# Residue replacements in a nanobody designed against an ANTAR domain-containing protein

The target was an ANTAR domain-containing protein from Actinomycetota.

Target sequence: MANPGRLQRQALTAVERSIEALGRGDPVSARMAIATALDRDQTGIYVGMADAVDLAAGMLEREEPVSDEAWSHLADAVGPGPLQALVEAVRH

Starting nanobody (VHH), numbered sequentially like the target: QVQLVESGGGLVQPGGRLRLSCAASGFTSTPLNYQWYRQSPGTERELVAAISGYRDRTDYGDSVKGRFTISRDNAKTTVYLEMNSLKPEDTATYYCSAYQGGETYWGRGTQVTVSS

The predicted pose of the binder on its target:
């Protein structure tokens, strides 16, 4: 079994990749990355992040921009800190 | 302020079932993400189940998949853990937790003991 701390670091990196993919309008990469994050997650808190990413990716798949509400939902799901700063940096 | 109160723990025979409840209060309109964790003496705390606040996406620990089900009511203020086919190794203190805005809130825990 892989080291739990390593798995959680991998989960964090995958969330970052997912947010970045949403920021560049790439819902396929965003969904793939968040699925990886959820698979590595040892805490259960990433299930909410996965749900928020799925909503935003769905908008992109319908050729719609990610709405302000969807971005705000993702920002709330990741909570204050570096991930939220990344969400704010990539939303346009 | 979010408060979490677990109930439903107790003593049960192997193969039995229990339903745990977790009543959440003090939250606003923002949906909470909920988790159940457990910890037994001599082991690390482990994730049992999680449910997302937005669309009820679920995830389970490997040792309980197929036996336990997390769910919640329509008002999204009570979370349940339905525990079937209980085994002695499921004996633990079970904690409800909620994640909102980067903070995790914990209940006091409820004891589940699976023994003959």
């Amino acid at each position: 079994m892989a080291n739990p701390g390593r798995l959680q670091r991998q989960a964090l990196t995958a969330v970052e990749r997912s947010i970045e993919a949403l920021g560049r309008g790439d819902p396929v990469s965003a969904r793939m990355a968040i699925a990886t994050a959820l698979d590595r997650d040892q805490t259960g808190i990433y299930v909410g992040m996965a749900d928020a990413v799925d909503l935003a990716a769905g908008m992109l798949e319908r050729e719609e921009p990610v709405s302000d509400e969807a971005w705000s939902h993702l920002a709330d799901a990741v909570g204050p800190g570096p991930l939220q700063a990344l969400v704010e940096a990539v939303r346009h | 302020q979010v408060q979490l109160v677990e109930s439903g723990g107790g003593l049960v025979q192997p193969g039995g079932r229990l339903r745990l409840s977790c009543a959440a209060s003090g939250f606003t309109s923002t949906p909470l993400n909920y988790q159940w964790y457990r910890q037994s003496p001599g082991t690390e705390r482990e994730l049992v189940a999680a449910i997302s606040g937005y669309r009820d996406r679920t995830d389970y620990g490997d040792s309980v998949k197929g036996r336990f089900t997390i769910s919640r009511d329509n008002a999204k203020t009570t979370v349940y853990l339905e525990m079937n086919s209980l085994k002695p190794e499921d004996t633990a203190t079970y904690y409800c937790s909620a994640y909102q805005g980067g903070e995790t809130y914990w209940g006091r825990g409820t004891q589940v003991t699976v023994s003959s």

All structures and effects described here were computed, and none was measured by experiment.

## S52Y and R57Q

The first design replaced two CDR2 residues of the starting nanobody. S52 had hydrogen-bonded to target D51, and R57 had rested against target V47 and A50. Predicted binding was greatly reduced, and the starting design remained the current lead. No reliable complex emerged; crowding by tyrosine or loss of the arginine could have been responsible.

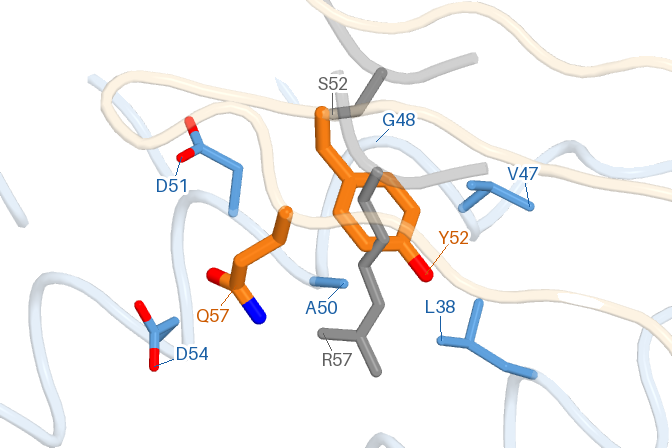
S52Y and R57Q near target V47, A50 and D51, with old side chains in gray, new ones in orange and target residues in blue. The close-ups each come from a single predicted structure, whose polar contacts are dashed; the text counts only contacts that most of the models share.

## N33S and Y54R

In CDR1, N33 had only grazed target G48, while Y54 in CDR2 had lain against target H73. The design was superior by the score and became the current lead.

Binder S33 lightly touched target G44, I45, V47 and G48, and R54 leaned on target D51. Salt bridges to target D51 and D54 passed from binder R55 to R57, and binder Q35 gained a hydrogen bond to the target G44 backbone. The loops may have settled more favorably, but neither replacement could be credited alone.

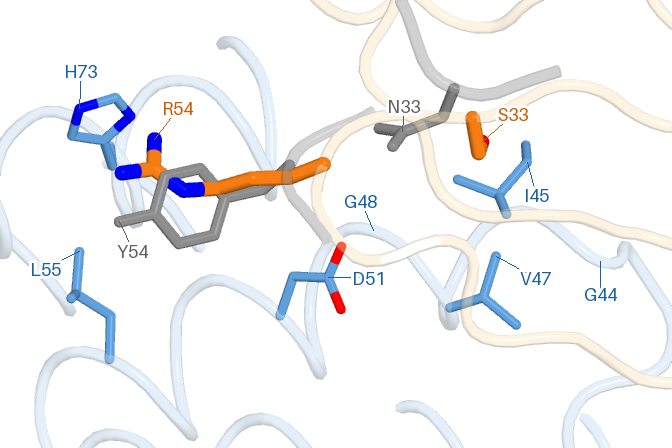
N33S and Y54R with target G44, V47, G48, D51 and H73.

## L32K and I51H

L32 in CDR1 had contacted target A77, and I51 in CDR2 had brushed target V47. These replacements were predicted to weaken binding severely and were dropped. The complex could not be modelled with confidence. Lysine may have suited the nonpolar contact poorly, or histidine may have disturbed a position that usually faces the nanobody core.

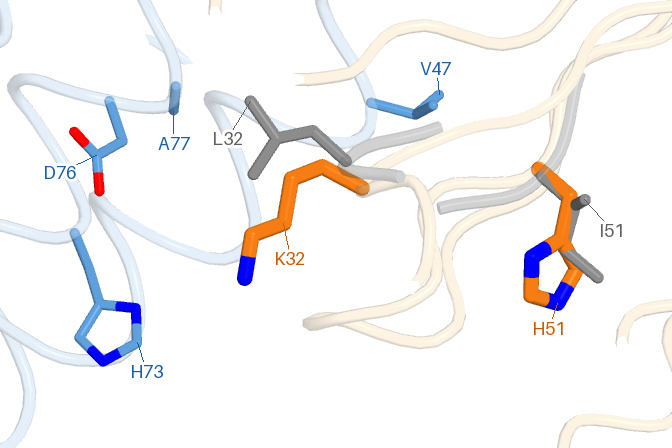
L32K and I51H with target V47, D76 and A77.

## Q35N and Y99N

Q35 in CDR1 had hydrogen-bonded to the backbone of target G44. Y99 in CDR3 had rested on target I45 and hydrogen-bonded to the V78 backbone. Predicted affinity was far lower, so both original residues stayed. No dependable binding mode was found. Asparagine is shorter than either residue and probably could not reach one or both sites.

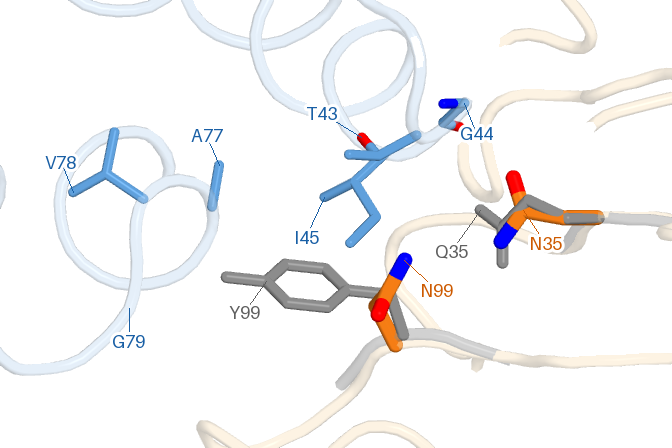
Q35N and Y99N with target G44, I45 and V78.

## S52V and G102V

Binder S52 had sat against target V47 while hydrogen-bonding to D51, and G102 in CDR3 had skimmed the target loop at G79 and P80. The design was far inferior to the current lead by the score. Its placement on the target was uncertain. Valine cannot supply the serine's hydrogen bond, a plausible cause, although the CDR3 replacement may have contributed.

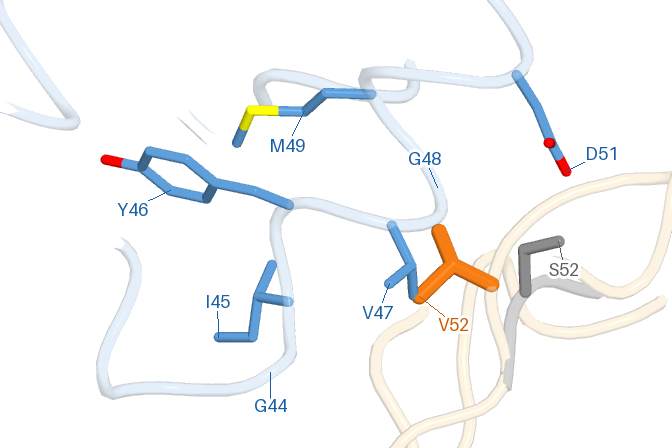
S52V with target V47, G48 and D51.

## L32W and R57I

Binder L32 had touched target A77. R57 had lain along target V47 and A50, forming salt bridges with D51 and D54. Predicted binding was sharply reduced, and neither replacement was kept. No credible complex was obtained. Isoleucine removed the charge that had paired with the aspartates, and tryptophan may also have been too bulky.

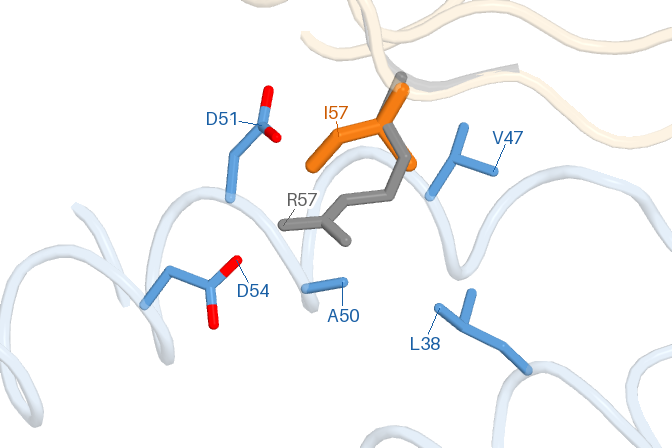
R57I with target V47, A50, D51 and D54.

## R55K

R55 in CDR2 had contacted target D51 and hydrogen-bonded to it through its own backbone. Lysine was predicted to strengthen binding, and this design became the current lead. Binder K55 made the same contacts as the arginine, so they did not explain the gain.

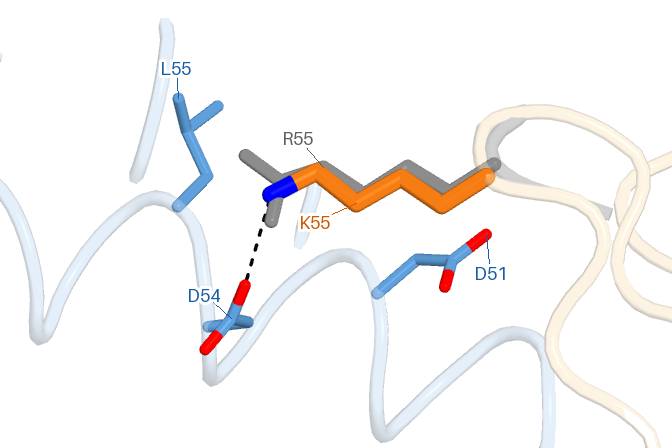
R55K with target D51 and D54.

## K55G

Binder K55 had leaned on target D51 in addition to forming the backbone hydrogen bond. With glycine, predicted affinity was lower, and lysine was retained.

The hydrogen bond survived, but binder positions 54 and 55 both stopped resting against target D51. Binder R57 lost its salt bridge to that aspartate and gained contact with target L38. A side chain at position 55 thus appeared to help hold CDR2 against the helix.

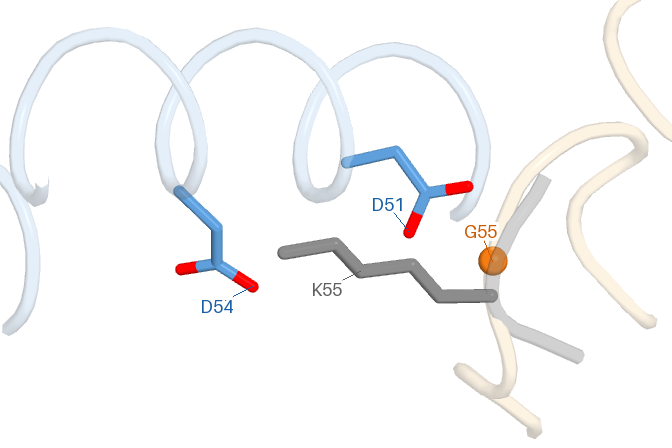
K55G with target D51 and D54.

## S52M and D59L

Binder S52 had contacted target V47 and hydrogen-bonded to D51, whereas D59, also in CDR2, had only grazed target L38 and V47. By the score, this design was much inferior to the current lead. It gave no trustworthy complex. Methionine removed the hydroxyl and added length close to the helix, probably a poor exchange, though the effect of D59L was not separated.

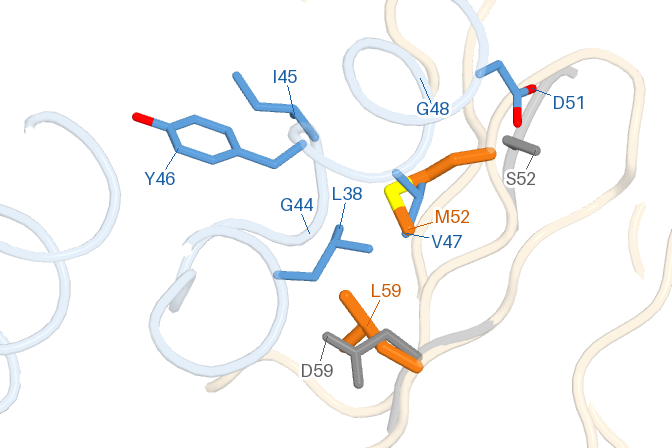
S52M and D59L with target L38, V47 and D51.

## R57F

Binder R57 had combined nonpolar contact at target V47 and A50 with salt bridges to D51 and D54. Phenylalanine alone was predicted to weaken binding greatly and was discarded. No binding mode could be assigned reliably. The site appeared to need more than a hydrophobic group, most likely a long, flexible side chain ending in a positive charge.

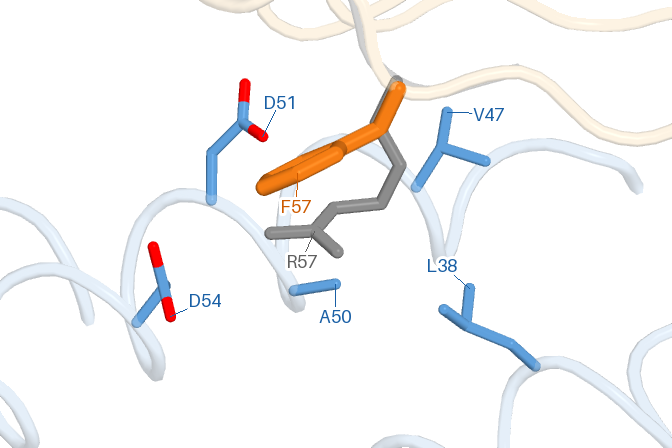
R57F with target V47, A50, D51 and D54.

## S52T

The small side chain of binder S52 had fitted against target V47, with its hydroxyl bonded to D51. Predicted binding was greatly reduced by threonine, and serine stayed. The modelled complex was unreliable even though a hydroxyl remained. This suggested that there was no room for an extra methyl group, or that branching misdirected the hydroxyl.

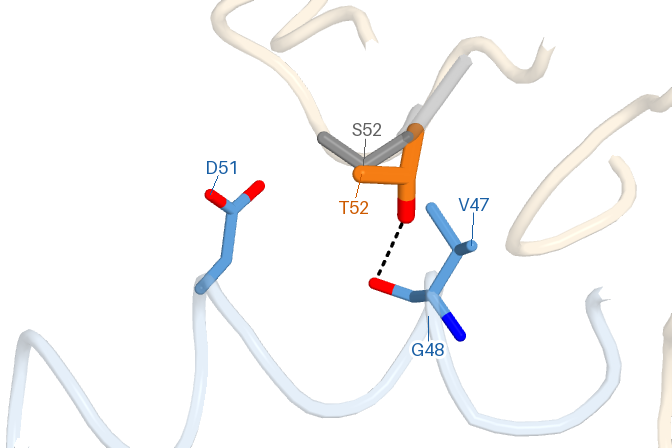
S52T with target V47, G48 and D51.

## S52K and G102R

Binder S52 had engaged target V47 and D51, and G102 had lain at the edge of target G79 and P80. Predicted affinity was much lower, leaving the current lead in place. No convincing complex formed. Lysine could in principle pair with an aspartate, but it was probably too large here, and arginine may also have disturbed CDR3.

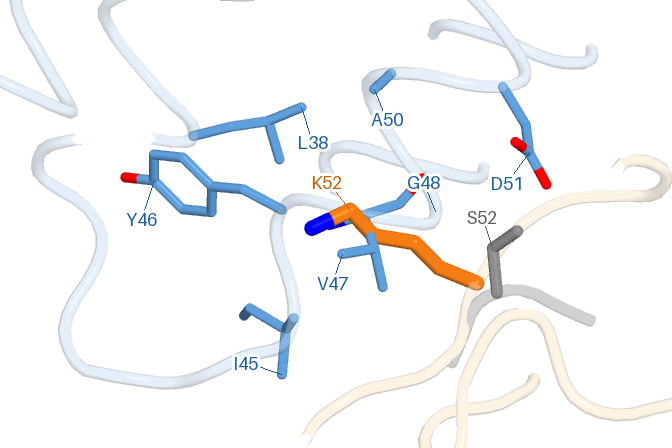
S52K with target V47, G48 and D51.

## S33R

Binder S33 had made light contact with target G44, I45, V47 and G48. The arginine design was far inferior by the score and was not carried forward. Its position on the target was unresolved. The target glycines probably let the binder approach closely, leaving too little space for a long, charged side chain.

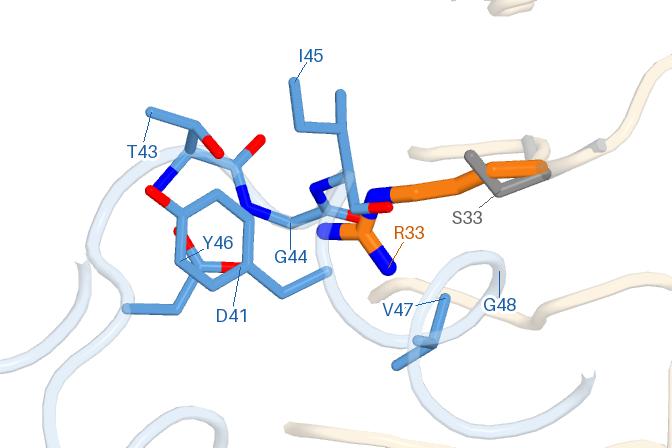
S33R with target G44, I45, V47 and G48.

## K55L and D56G

Binder K55 had rested on target D51 and bonded to it through the backbone, while its neighbor D56 had made no persistent target contact. Predicted binding was improved, and the design became the current lead.

Binder L55 kept those interactions and extended its contact to target D54, although binder R57 lost its salt bridge to that residue. Binder G56 stayed clear of the target. Leucine may have covered the helix better, or removing an aspartate may have eased repulsion from the acidic surface.

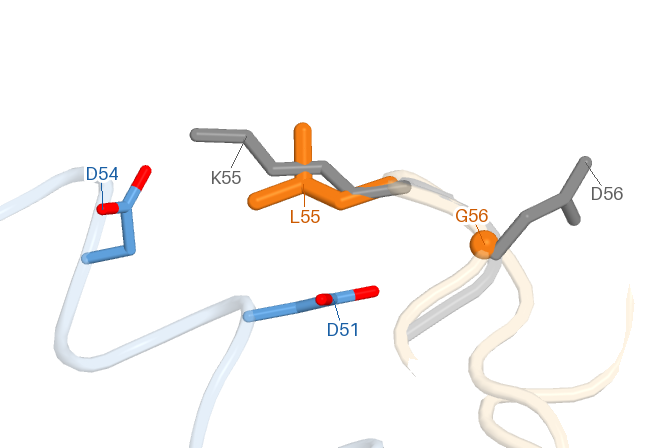
K55L and D56G with target D51 and D54.

## L32P and Y99F

Binder L32 had by now contacted both target D76 and A77, and Y99 had lain against target I45. The design was inferior by the score, so both replacements were dropped.

Binder F99 still touched target I45, but P32 made no lasting contact. That loss was a likely cause, although removal of the tyrosine hydroxyl may also have mattered.

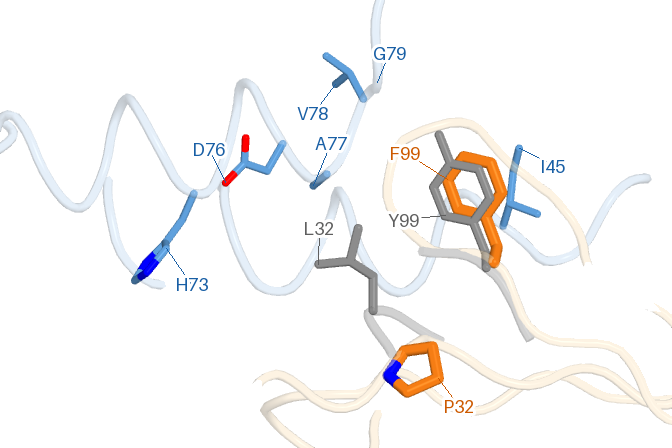
L32P and Y99F with target I45, D76 and A77.

## I51F and R54I

Binder I51 had brushed target V47, and R54 had leaned on target D51 while hydrogen-bonding to it through the backbone. The pair was predicted to weaken binding severely, and the current lead stood. No well-defined complex resulted. Phenylalanine may have crowded the nanobody core, or the branched isoleucine may have strained the CDR2 turn.

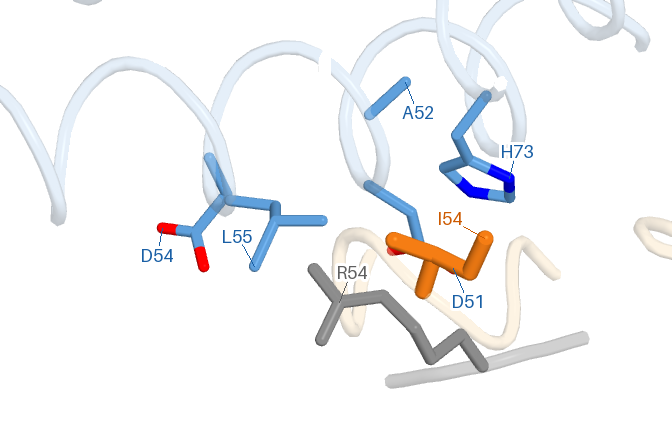
R54I with target D51, D54 and H73.

## L32H and R54G

Binder L32 had rested against target D76 and A77, and R54 had contacted target D51, with a hydrogen bond from its backbone. Predicted affinity was higher, making this design the current lead.

Binder H32 preserved the leucine's contacts, G54 kept the backbone bond, and Y99 gained hydrogen bonds to the backbone of target A77 and V78. Histidine may have suited the partly polar site, or glycine may have relaxed the turn; their contributions were not separated.

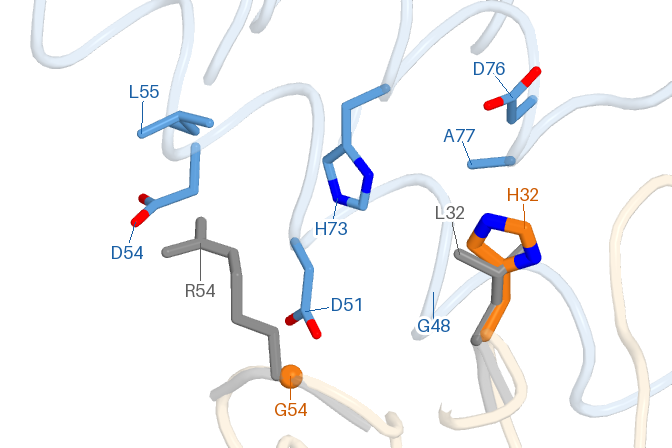
L32H and R54G with target D51, D76 and A77.

## S33L and L55I

Binder S33 had lightly touched target G44, I45, V47 and G48. Binder L55 had covered target D51 and D54, with a backbone hydrogen bond to D51. Predicted binding was greatly reduced, and neither replacement was kept. The complex could not be placed with any certainty. Leucine may have overfilled the space at position 33, as arginine seemed to, and isoleucine may have distorted CDR2.

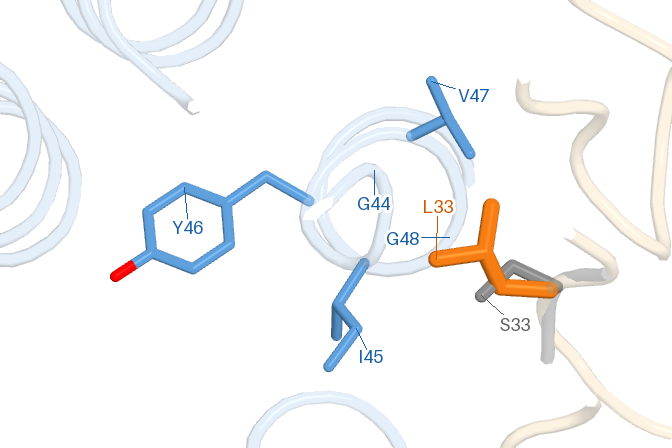
S33L with target G44, I45, V47 and G48.

## The final design

The best design overall was the one produced by L32H and R54G. It differed from the start by L32H, N33S, Y54G, R55L and D56G, was far superior to it by the score, and had a confidently predicted interface.

Final sequence: QVQLVESGGGLVQPGGRLRLSCAASGFTSTPHSYQWYRQSPGTERELVAAISGGLGRTDYGDSVKGRFTISRDNAKTTVYLEMNSLKPEDTATYYCSAYQGGETYWGRGTQVTVSS

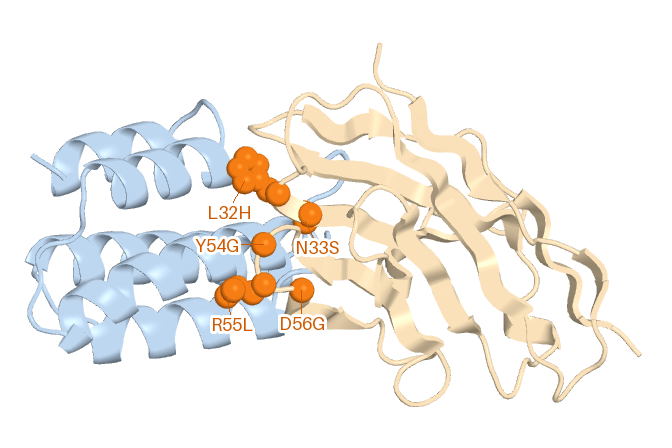
The whole final complex, with the target in pale blue, the binder in pale orange and side chains that differ from the start as orange spheres.

## What the predictions favor

The predictions favor a CDR2 organized around target D51. Binder position 52 calls for serine, which hydrogen-bonds to that aspartate and fits against target V47; even threonine was not tolerated. Position 57 calls for arginine, which lies along target V47 and A50 and pairs with D51. Binder positions 54 and 55 bond to the same aspartate through their backbones. Glycine suffices at 54, whereas 55 benefits from a side chain, such as leucine, that covers the helix. Glycine at binder 56 accompanied that leucine.

At the target's T43–G44 loop, the modelled interface relies on backbone hydrogen bonds from binder Q35 and Y37 and on nonpolar contact from binder L47 and A50. Nearby, the predictions favor a small residue at binder 33. They also favor histidine or leucine at binder 32 against target D76 and A77, and tyrosine at binder 99, with its ring on target I45 and hydrogen bonds to the A77 and V78 backbone.

The clearest changes to avoid, by these predictions, are added bulk at binder 33 or 52, loss of the arginine at 57, and glycine at 55. Replacements at binder 35, 51, 59, 99 and 102 appeared only in unfavorable pairs, so the evidence against each is weaker.